# Tuning a nanobody against Legionella LFA_3775

The surface this nanobody covered on the Legionella UPF0102 protein LFA_3775 was largely helical, mixing hydrophobic side chains with polar and basic ones, with loops at its edges. All structures and binding effects below were computed, and it would take experiments to confirm them.

Target: MITQQTGRVAEKKALAYLQEQGLKLVTCNYSCRLGEIDLIMRDREYLVFIEVRSRTNANYGGGLASITYSKKQKIIKATSHYLLKNRVQDKFPLRFDVISLDGASSSIVWLKDAFGMDY

Starting nanobody: QVQLVESGGGSVQAGGSLRLSCAASGKFSDVDIVGWFRQAPGKEREGVAALLTEDGLTYYADSVKGRFTVSLDNAKNTVYLQMNSLKPEDTALYYCAANPFIRLRFLSPSSYSYWGQGTQVTVSA

Predicted structure:
């Protein structure tokens, strides 16, 4: 039941990992009434919206976690809000990634393009 | 369900101004986003402006930026499109549109479920 502390640690680890992979930070913890985005980064021409997940509980196997339909909709709404507020609609190809940190194995799983814009 | 009715269209000389109104039968609080679209004869419908109803954020197509302003009056439950410095190229049938949810392509007609019947704007040289 200690999810908020591990979530913040997981976000810092994910950011450091992605920066090592060459991505550039745009902002973190973007929030609006419609939802929130953990990390917004640039990967070459892409504007990438990243969900960071952390599991410290042995009840879950592996580092991958599925994103529910409801969570995907909140991410898309928050992304749409970001694009409108920052006036960047159609300026970049968009991508939605997931970083999963498995506390049991200390592994990082980076799922690029984890769900499409056609959802 | 939201029914939309546009008004305020008409004829004006280039350089002039018009103000379009979009009245809703339901509350605009029931939709995330309102858009203005236009369609010139023989062309596809194109997005002109969008307004996020919750916080009033706006976005404009490059062709109208600086000349058009979209606004919402919650008390009158009406969205306006103020069109200044009108050009003959602005001649079109103008539509108000709305959707319960904002979508990634918020200047695309496919992102909107509710549509008005349109109001004609004609700009003469």
């Amino acid at each position: 039941m200690i999810t908020q502390q591990t979530g913040r640690v997981a976000e810092k680890k994910a950011l450091a990992y992605l920066q090592e992979q060459g991505l550039k930070l745009v902002t973190c913890n973007y929030s609006c009434r419609l939802g929130e985005i953990d990390l917004i980064m640039r990967d070459r021409e892409y504007l990438v919206f990243i969900e960071v997940r952390s599991r410290t509980n042995a009840n879950y196997g592996g580092g991958l976690a599925s994103i529910t339909y409801s969570k995907k909709q909140k991410i898309i709404k928050a992304t749409s809000h970001y694009l409108l507020k920052n006036r960047v609609q159609d300026k970049f190809p968009l991508r939605f990634d997931v970083i999963s940190l498995d506390g049991a194995s200390s592994s990082i799983v980076w799922l690029k393009d984890a769900f499409g814009m056609d959802y | 369900q939201v029914q939309l009715v546009e008004s305020g269209g008409g004829s004006v000389q280039a350089g002039g101004s018009l103000r379009l109104s979009c009245a809703a039968s339901g509350k605009f609080s029931d939709v995330d986003i309102v858009g203005w679209f236009r369609q010139a004869p023989g062309k596809e419908r194109e997005g002109v402006a969008a307004l996020l109803t919750e916080d009033g954020l706006t976005y404009y197509a490059d062709s109208v930026k600086g000349r058009f302003t979209v606004s919402l009056d919650n008390a009158k439950n009406t969205v306006y499109l103020q069109m200044n410095s009108l050009k003959p190229e602005d001649t079109a049938l103008y539509y108000c549109a709305a959707n319960p949810f904002i979508r990634l392509r918020f200047l695309s007609p496919s992102s909107y479920s509710y549509w008005g019947q349109g109001t004609q704007v004609t700009v003469s040289a």

Numbering runs sequentially along each chain, without an antibody scheme. At the start, the binder's CDR2 loop lay against target H81, L84 and K85 and reached R33 and Q89, while CDR3 covered target I76, K77, T79 and S80. Each round mutated the running best, initially this design.

## Round 1: positions 52 and 104

L to E at position 52 with L to G at position 104 was expected to lower affinity sharply. Binder L52 in CDR2 had rested against target H81, and binder L104 in CDR3 against target I76, T79, S80 and M117. The variant could not be placed reliably. Losing both hydrophobic side chains was a plausible cause, though their effects could not be separated.

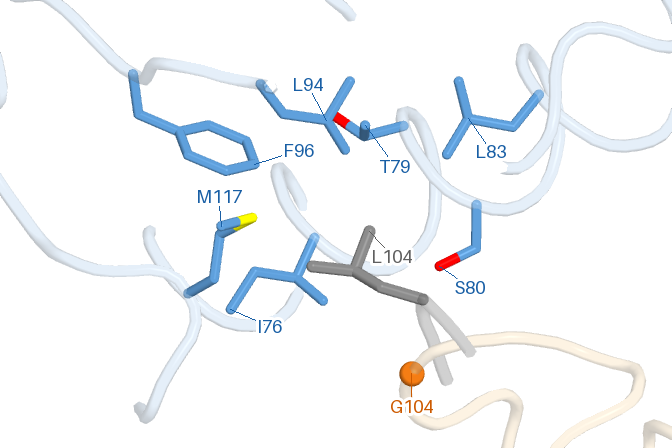
L to G at position 104, overlaid on the earlier pose near target I76, T79, S80 and M117, with the old side chain gray, the new residue orange and the target blue. Throughout, dashed lines are the polar contacts of just the one model drawn; the text follows the consensus of the predictions, so the two can differ.

## Round 2: position 106

The variant with F to H at position 106 was a worse predicted binder than the running best. This CDR3 phenylalanine had leaned on target L84 and Q89, and no dependable binding geometry emerged without it. The smaller, more polar histidine ring probably suited the target leucine less well.

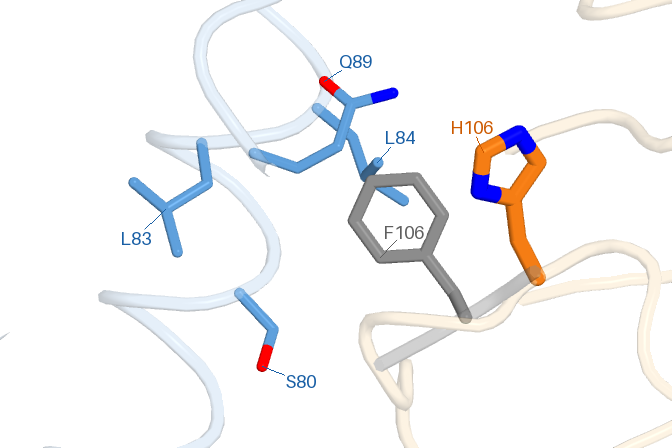
F to H at position 106, with target S80, L83, L84 and Q89.

## Round 3: positions 104 and 105

Swapped into the running best, L to P at position 104 and R to K at position 105 left predicted binding about the same, and were not kept. Proline retained target I76 and M117 and reached L94, but gave up the leucine's other contacts, including backbone hydrogen bonds to target S80 and Q89. Binder residue 105 stayed peripheral, while binder D32 gained a salt bridge to target K77. The gains may have offset the losses.

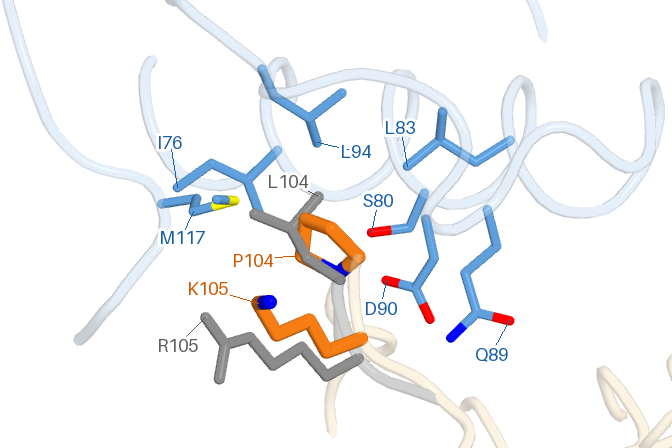
L to P at position 104 and R to K at position 105, with target I76, Q89, D90, L94 and M117.

## Round 4: positions 33 and 52

Introducing I to M at position 33 and L to I at position 52 gave a steep decline in modelled binding. Binder I33 in CDR1 had only grazed target L84, while binder L52 had met target H81. Isoleucine branches closer to the backbone and might have fitted poorly, but the variant's placement was uncertain and either mutation could have been responsible.

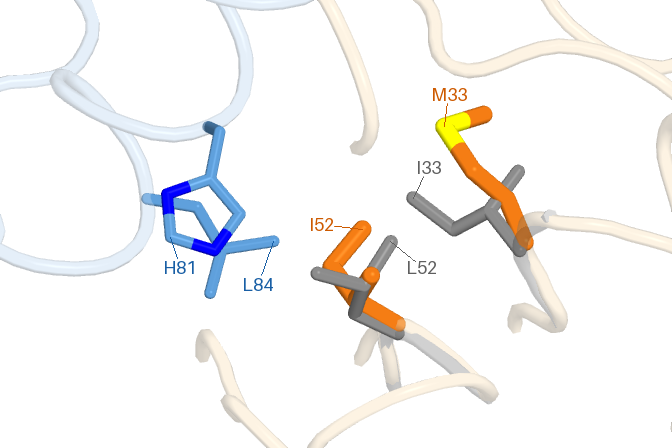
L to I at position 52 and I to M at position 33, overlaid on the earlier pose beside target H81 and L84.

## Round 5: positions 104 and 105

L to V at position 104 with R to T at position 105 was expected to weaken affinity greatly. No trustworthy pose resulted. Valine may have been too short to replace leucine against target I76, T79 and M117. Binder R105 had scarcely reached target Q89, but replacing it could still have altered the loop's shape.

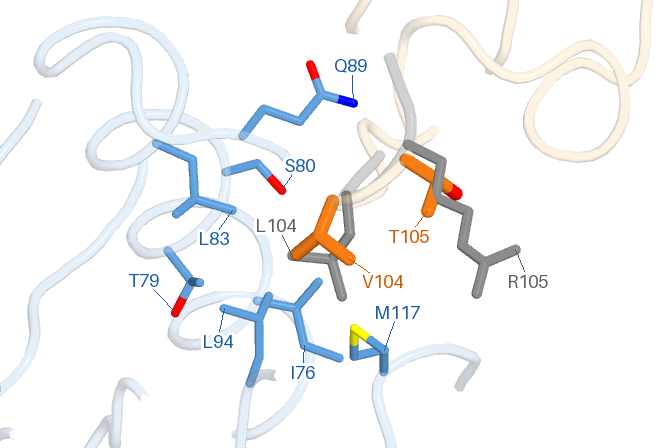
L to V at position 104 and R to T at position 105, with target I76, T79, S80, Q89 and M117.

## Round 6: position 103

The variant carrying R to L at position 103 was computed to bind worse than the running best. This CDR3 arginine had only brushed target S80, and the leucine variant had no well-defined placement, so the contacts did not explain the loss.

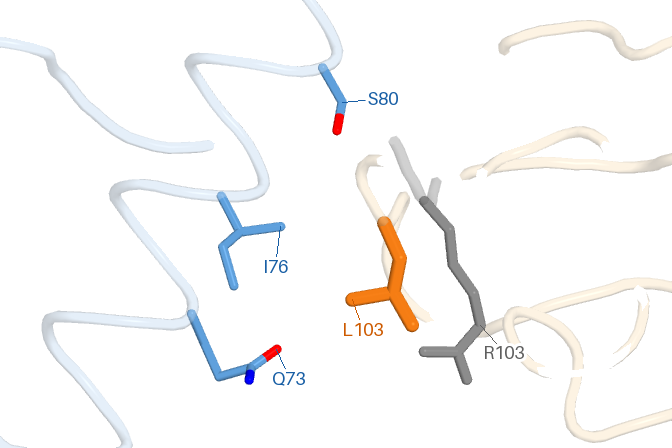
R to L at position 103, with target Q73, I76 and S80.

## Round 7: positions 55 and 59

Swapped in together, D to H at position 55 and Y to S at position 59 boosted predicted binding, and this became the running best. Binder D55 had hydrogen-bonded to target H81, whereas histidine nestled against target C32, R33, L34 and H81. Serine gave up the tyrosine's packing against target R87 and Q89 but made a hydrogen bond to Q89.

Elsewhere, binder D32 gained a salt bridge to target K77, and binder L52 shifted from target H81 to S80 and L84. Binder E54 and L57 lost their packing against target R33 and K85, respectively. The histidine's broader contact may have helped, but neither mutation was tested alone.

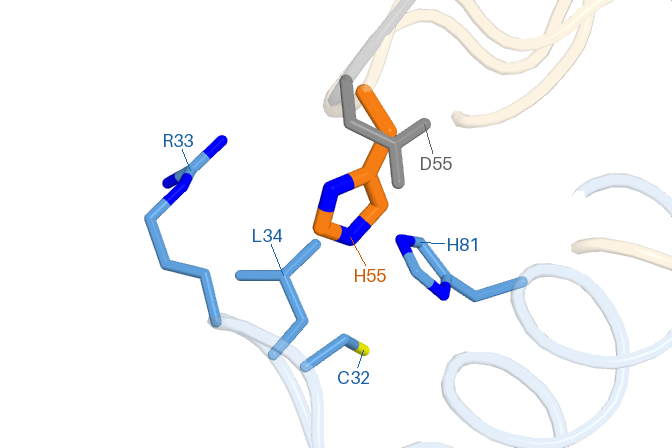
D to H at position 55, with the old binder overlaid on the new pose beside target C32, R33, L34 and H81.

## Round 8: position 57

Introducing L to V at position 57 brought a large drop in predicted binding. The CDR2 leucine had spanned target H81 and L84, and the valine variant found no convincing pose. Since both residues are hydrophobic, reach and shape probably mattered here.

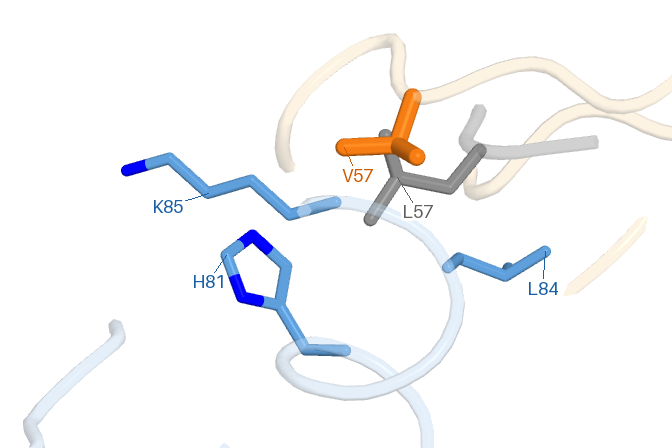
L to V at position 57, with target H81, L84 and K85.

## Round 9: positions 101 and 102

F to S at position 101 with I to N at position 102 was expected to cut affinity severely. Binder F101 had only skimmed target Y69 and Q73, but binder I102 had sat against target I76, K77 and S80. The new contacts could not be assigned reliably. Making both CDR3 residues polar likely removed useful hydrophobic cover from the helix.

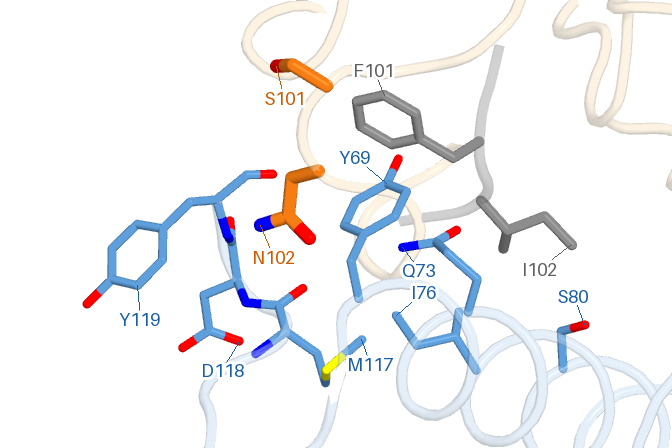
I to N at position 102 and F to S at position 101, overlaid on the earlier pose near target Y69, Q73, I76 and S80.

## Round 10: position 52

The variant with L to M at position 52 was a better predicted binder than the running best, and replaced it. Leucine had contacted target S80 and L84, while methionine lay against H81 and L84. Binder L57 also regained target K85. The flexible, unbranched chain presumably followed the helix surface more closely while remaining hydrophobic.

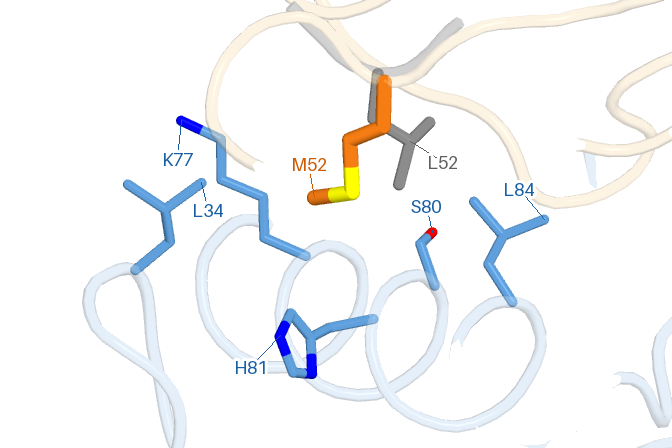
L to M at position 52, with target S80, H81 and L84.

## Round 11: positions 55 and 104

Placed in the running best, H to I at position 55 and L to R at position 104 badly impaired modelled binding. Binder H55 had rested on target H81, and binder L104 among target I76, T79, S80 and F96. No reliable arrangement remained. Burying a charge in that largely nonpolar patch was probably costly, though losing the histidine may also have contributed.

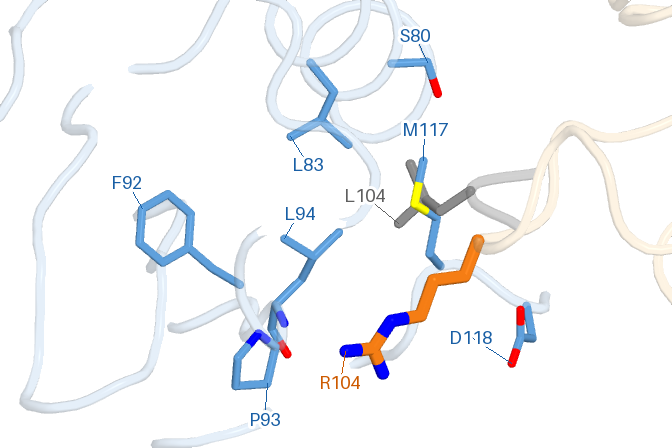
L to R at position 104, with target S80, L83, L94 and M117.

## Round 12: positions 55 and 102

Introducing H to E at position 55 and I to L at position 102 produced a large decline in computed binding. Glutamate kept the contact with target H81 and added a hydrogen bond to it. Leucine retained target S80 but lost K77, and binder E54 lost target L34. The extra hydrogen bond was evidently not enough, perhaps because a negative charge next to binder E54 unsettled the loop.

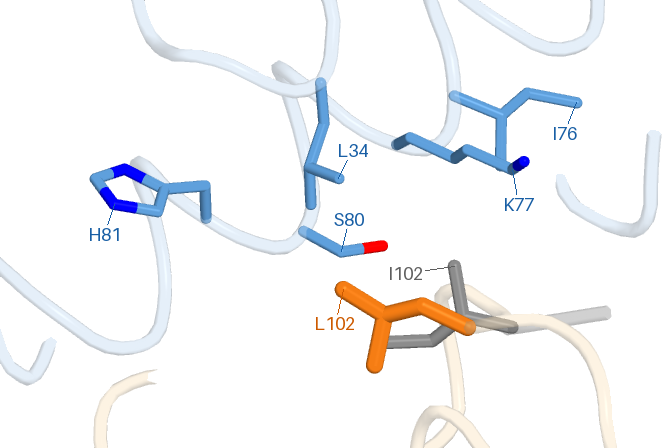
I to L at position 102, with target L34, I76, K77, S80 and H81.

## Round 13: positions 59 and 102

S to Y at position 59 with I to L at position 102 was expected to raise affinity, and both were carried forward. Where serine had hydrogen-bonded to target Q89, the restored tyrosine lay across target L84, Q89 and D90 and hydrogen-bonded to D90. Binder residue 102 traded target S80 for I76 while keeping K77. Binder E54 gained packing and a salt bridge with target K77, plus a backbone hydrogen bond to target R33, although binder F106 lost target L83.

Leucine at 102 had now appeared in both a loss and a gain, and position 59 had changed in opposite directions in two gains. That is why a paired result should not be pinned on one mutation.

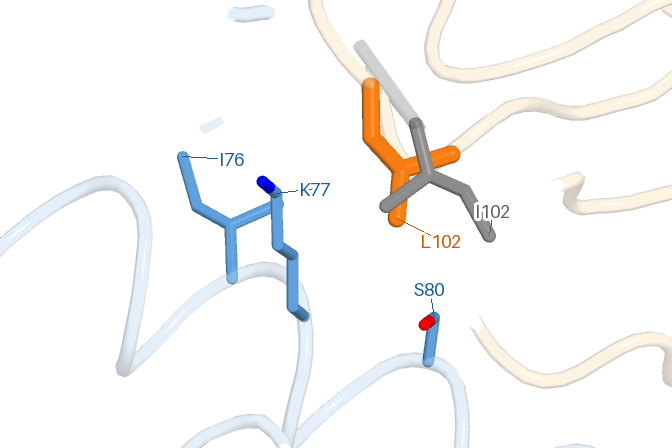
I to L at position 102, with target I76, K77 and S80.

## Round 14: position 104

The variant with L to W at position 104 was predicted to be a far worse binder than the running best. Leucine had fitted among target I76, T79, S80, F96 and Y119, its backbone hydrogen-bonded to target Q89. With tryptophan the binder could not be positioned with confidence, suggesting that the ring was too bulky for this site.

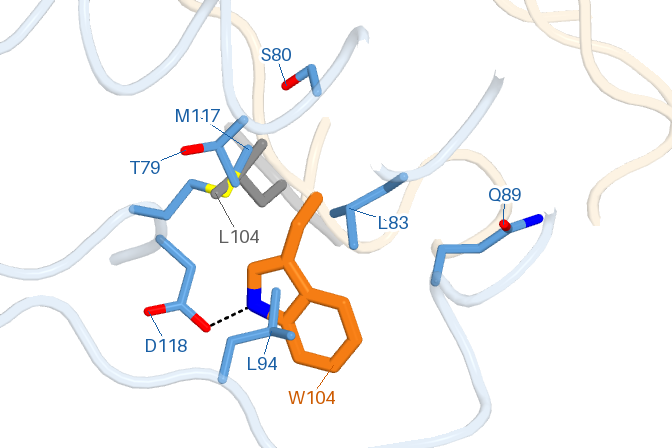
L to W at position 104, with target T79, S80, L83, Q89 and L94.

## Round 15: positions 59 and 101

Swapped into the running best, Y to F at position 59 and F to V at position 101 strongly impaired predicted binding. Phenylalanine lacked the hydroxyl that presumably linked binder Y59 to target D90, and valine removed the ring that had met target Y69. The resulting pose was uncertain, and either loss could have mattered.

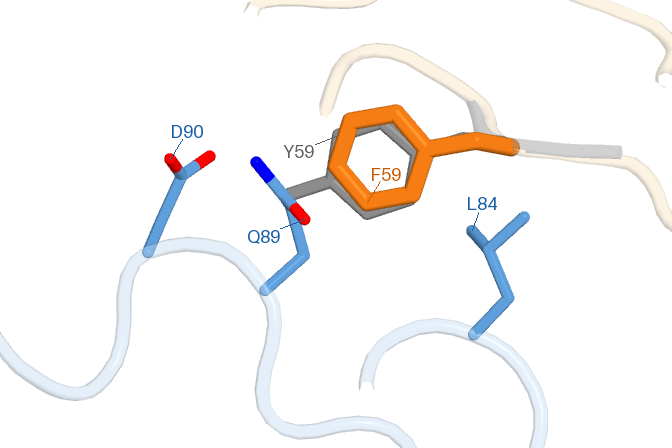
Y to F at position 59, with target L84, Q89 and D90.

## What this target wants from a binder

The best design came from round 13 and was predicted to bind far better than the start. It carried L to M at position 52, D to H at position 55 and I to L at position 102, with tyrosine back at 59.

Final nanobody: QVQLVESGGGSVQAGGSLRLSCAASGKFSDVDIVGWFRQAPGKEREGVAALMTEHGLTYYADSVKGRFTVSLDNAKNTVYLQMNSLKPEDTALYYCAANPFLRLRFLSPSSYSYWGQGTQVTVSA

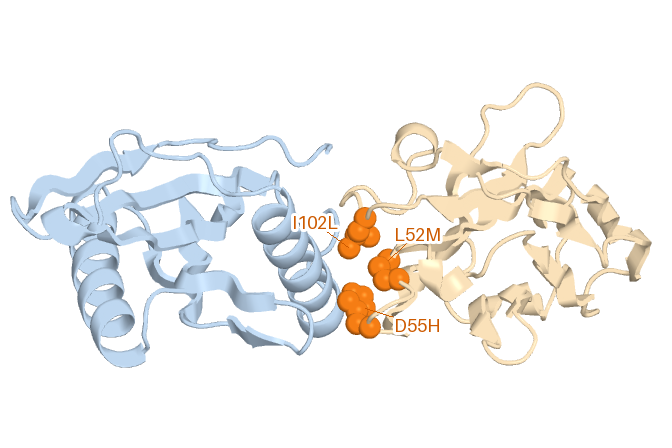
The whole final complex, with the target pale blue, the binder pale orange and side chains that differ from the start as orange spheres.

In CDR2, the predictions favored flexible methionine at 52 against target L84 and leucine at 57 across target H81, L84 and K85. They also favored histidine at 55 beside target L34 and H81, and tyrosine at 59 reaching target D90, though that evidence came from paired mutations. Acidic binder residues D32 and E54 both formed salt bridges with target K77 but were never varied.

In CDR3, the predictions favored a medium-sized hydrophobic residue at 104 against target I76, T79 and F96, phenylalanine at 106 by target L84, and arginine at 103, which ended up against target Y119. Paired mutations gave less direct support for an aromatic ring at 101 and an aliphatic chain at 102.

The clearest things to avoid were a shorter chain at binder position 57, a very bulky one at 104, leucine at 103 and a more polar ring at 106. Charged residues at 52 or 104 appeared only in pairs that fared far worse. Overall, the predictions favored hydrophobic side chains closely matched in size and shape to the helical surface, with polar partners around its edge.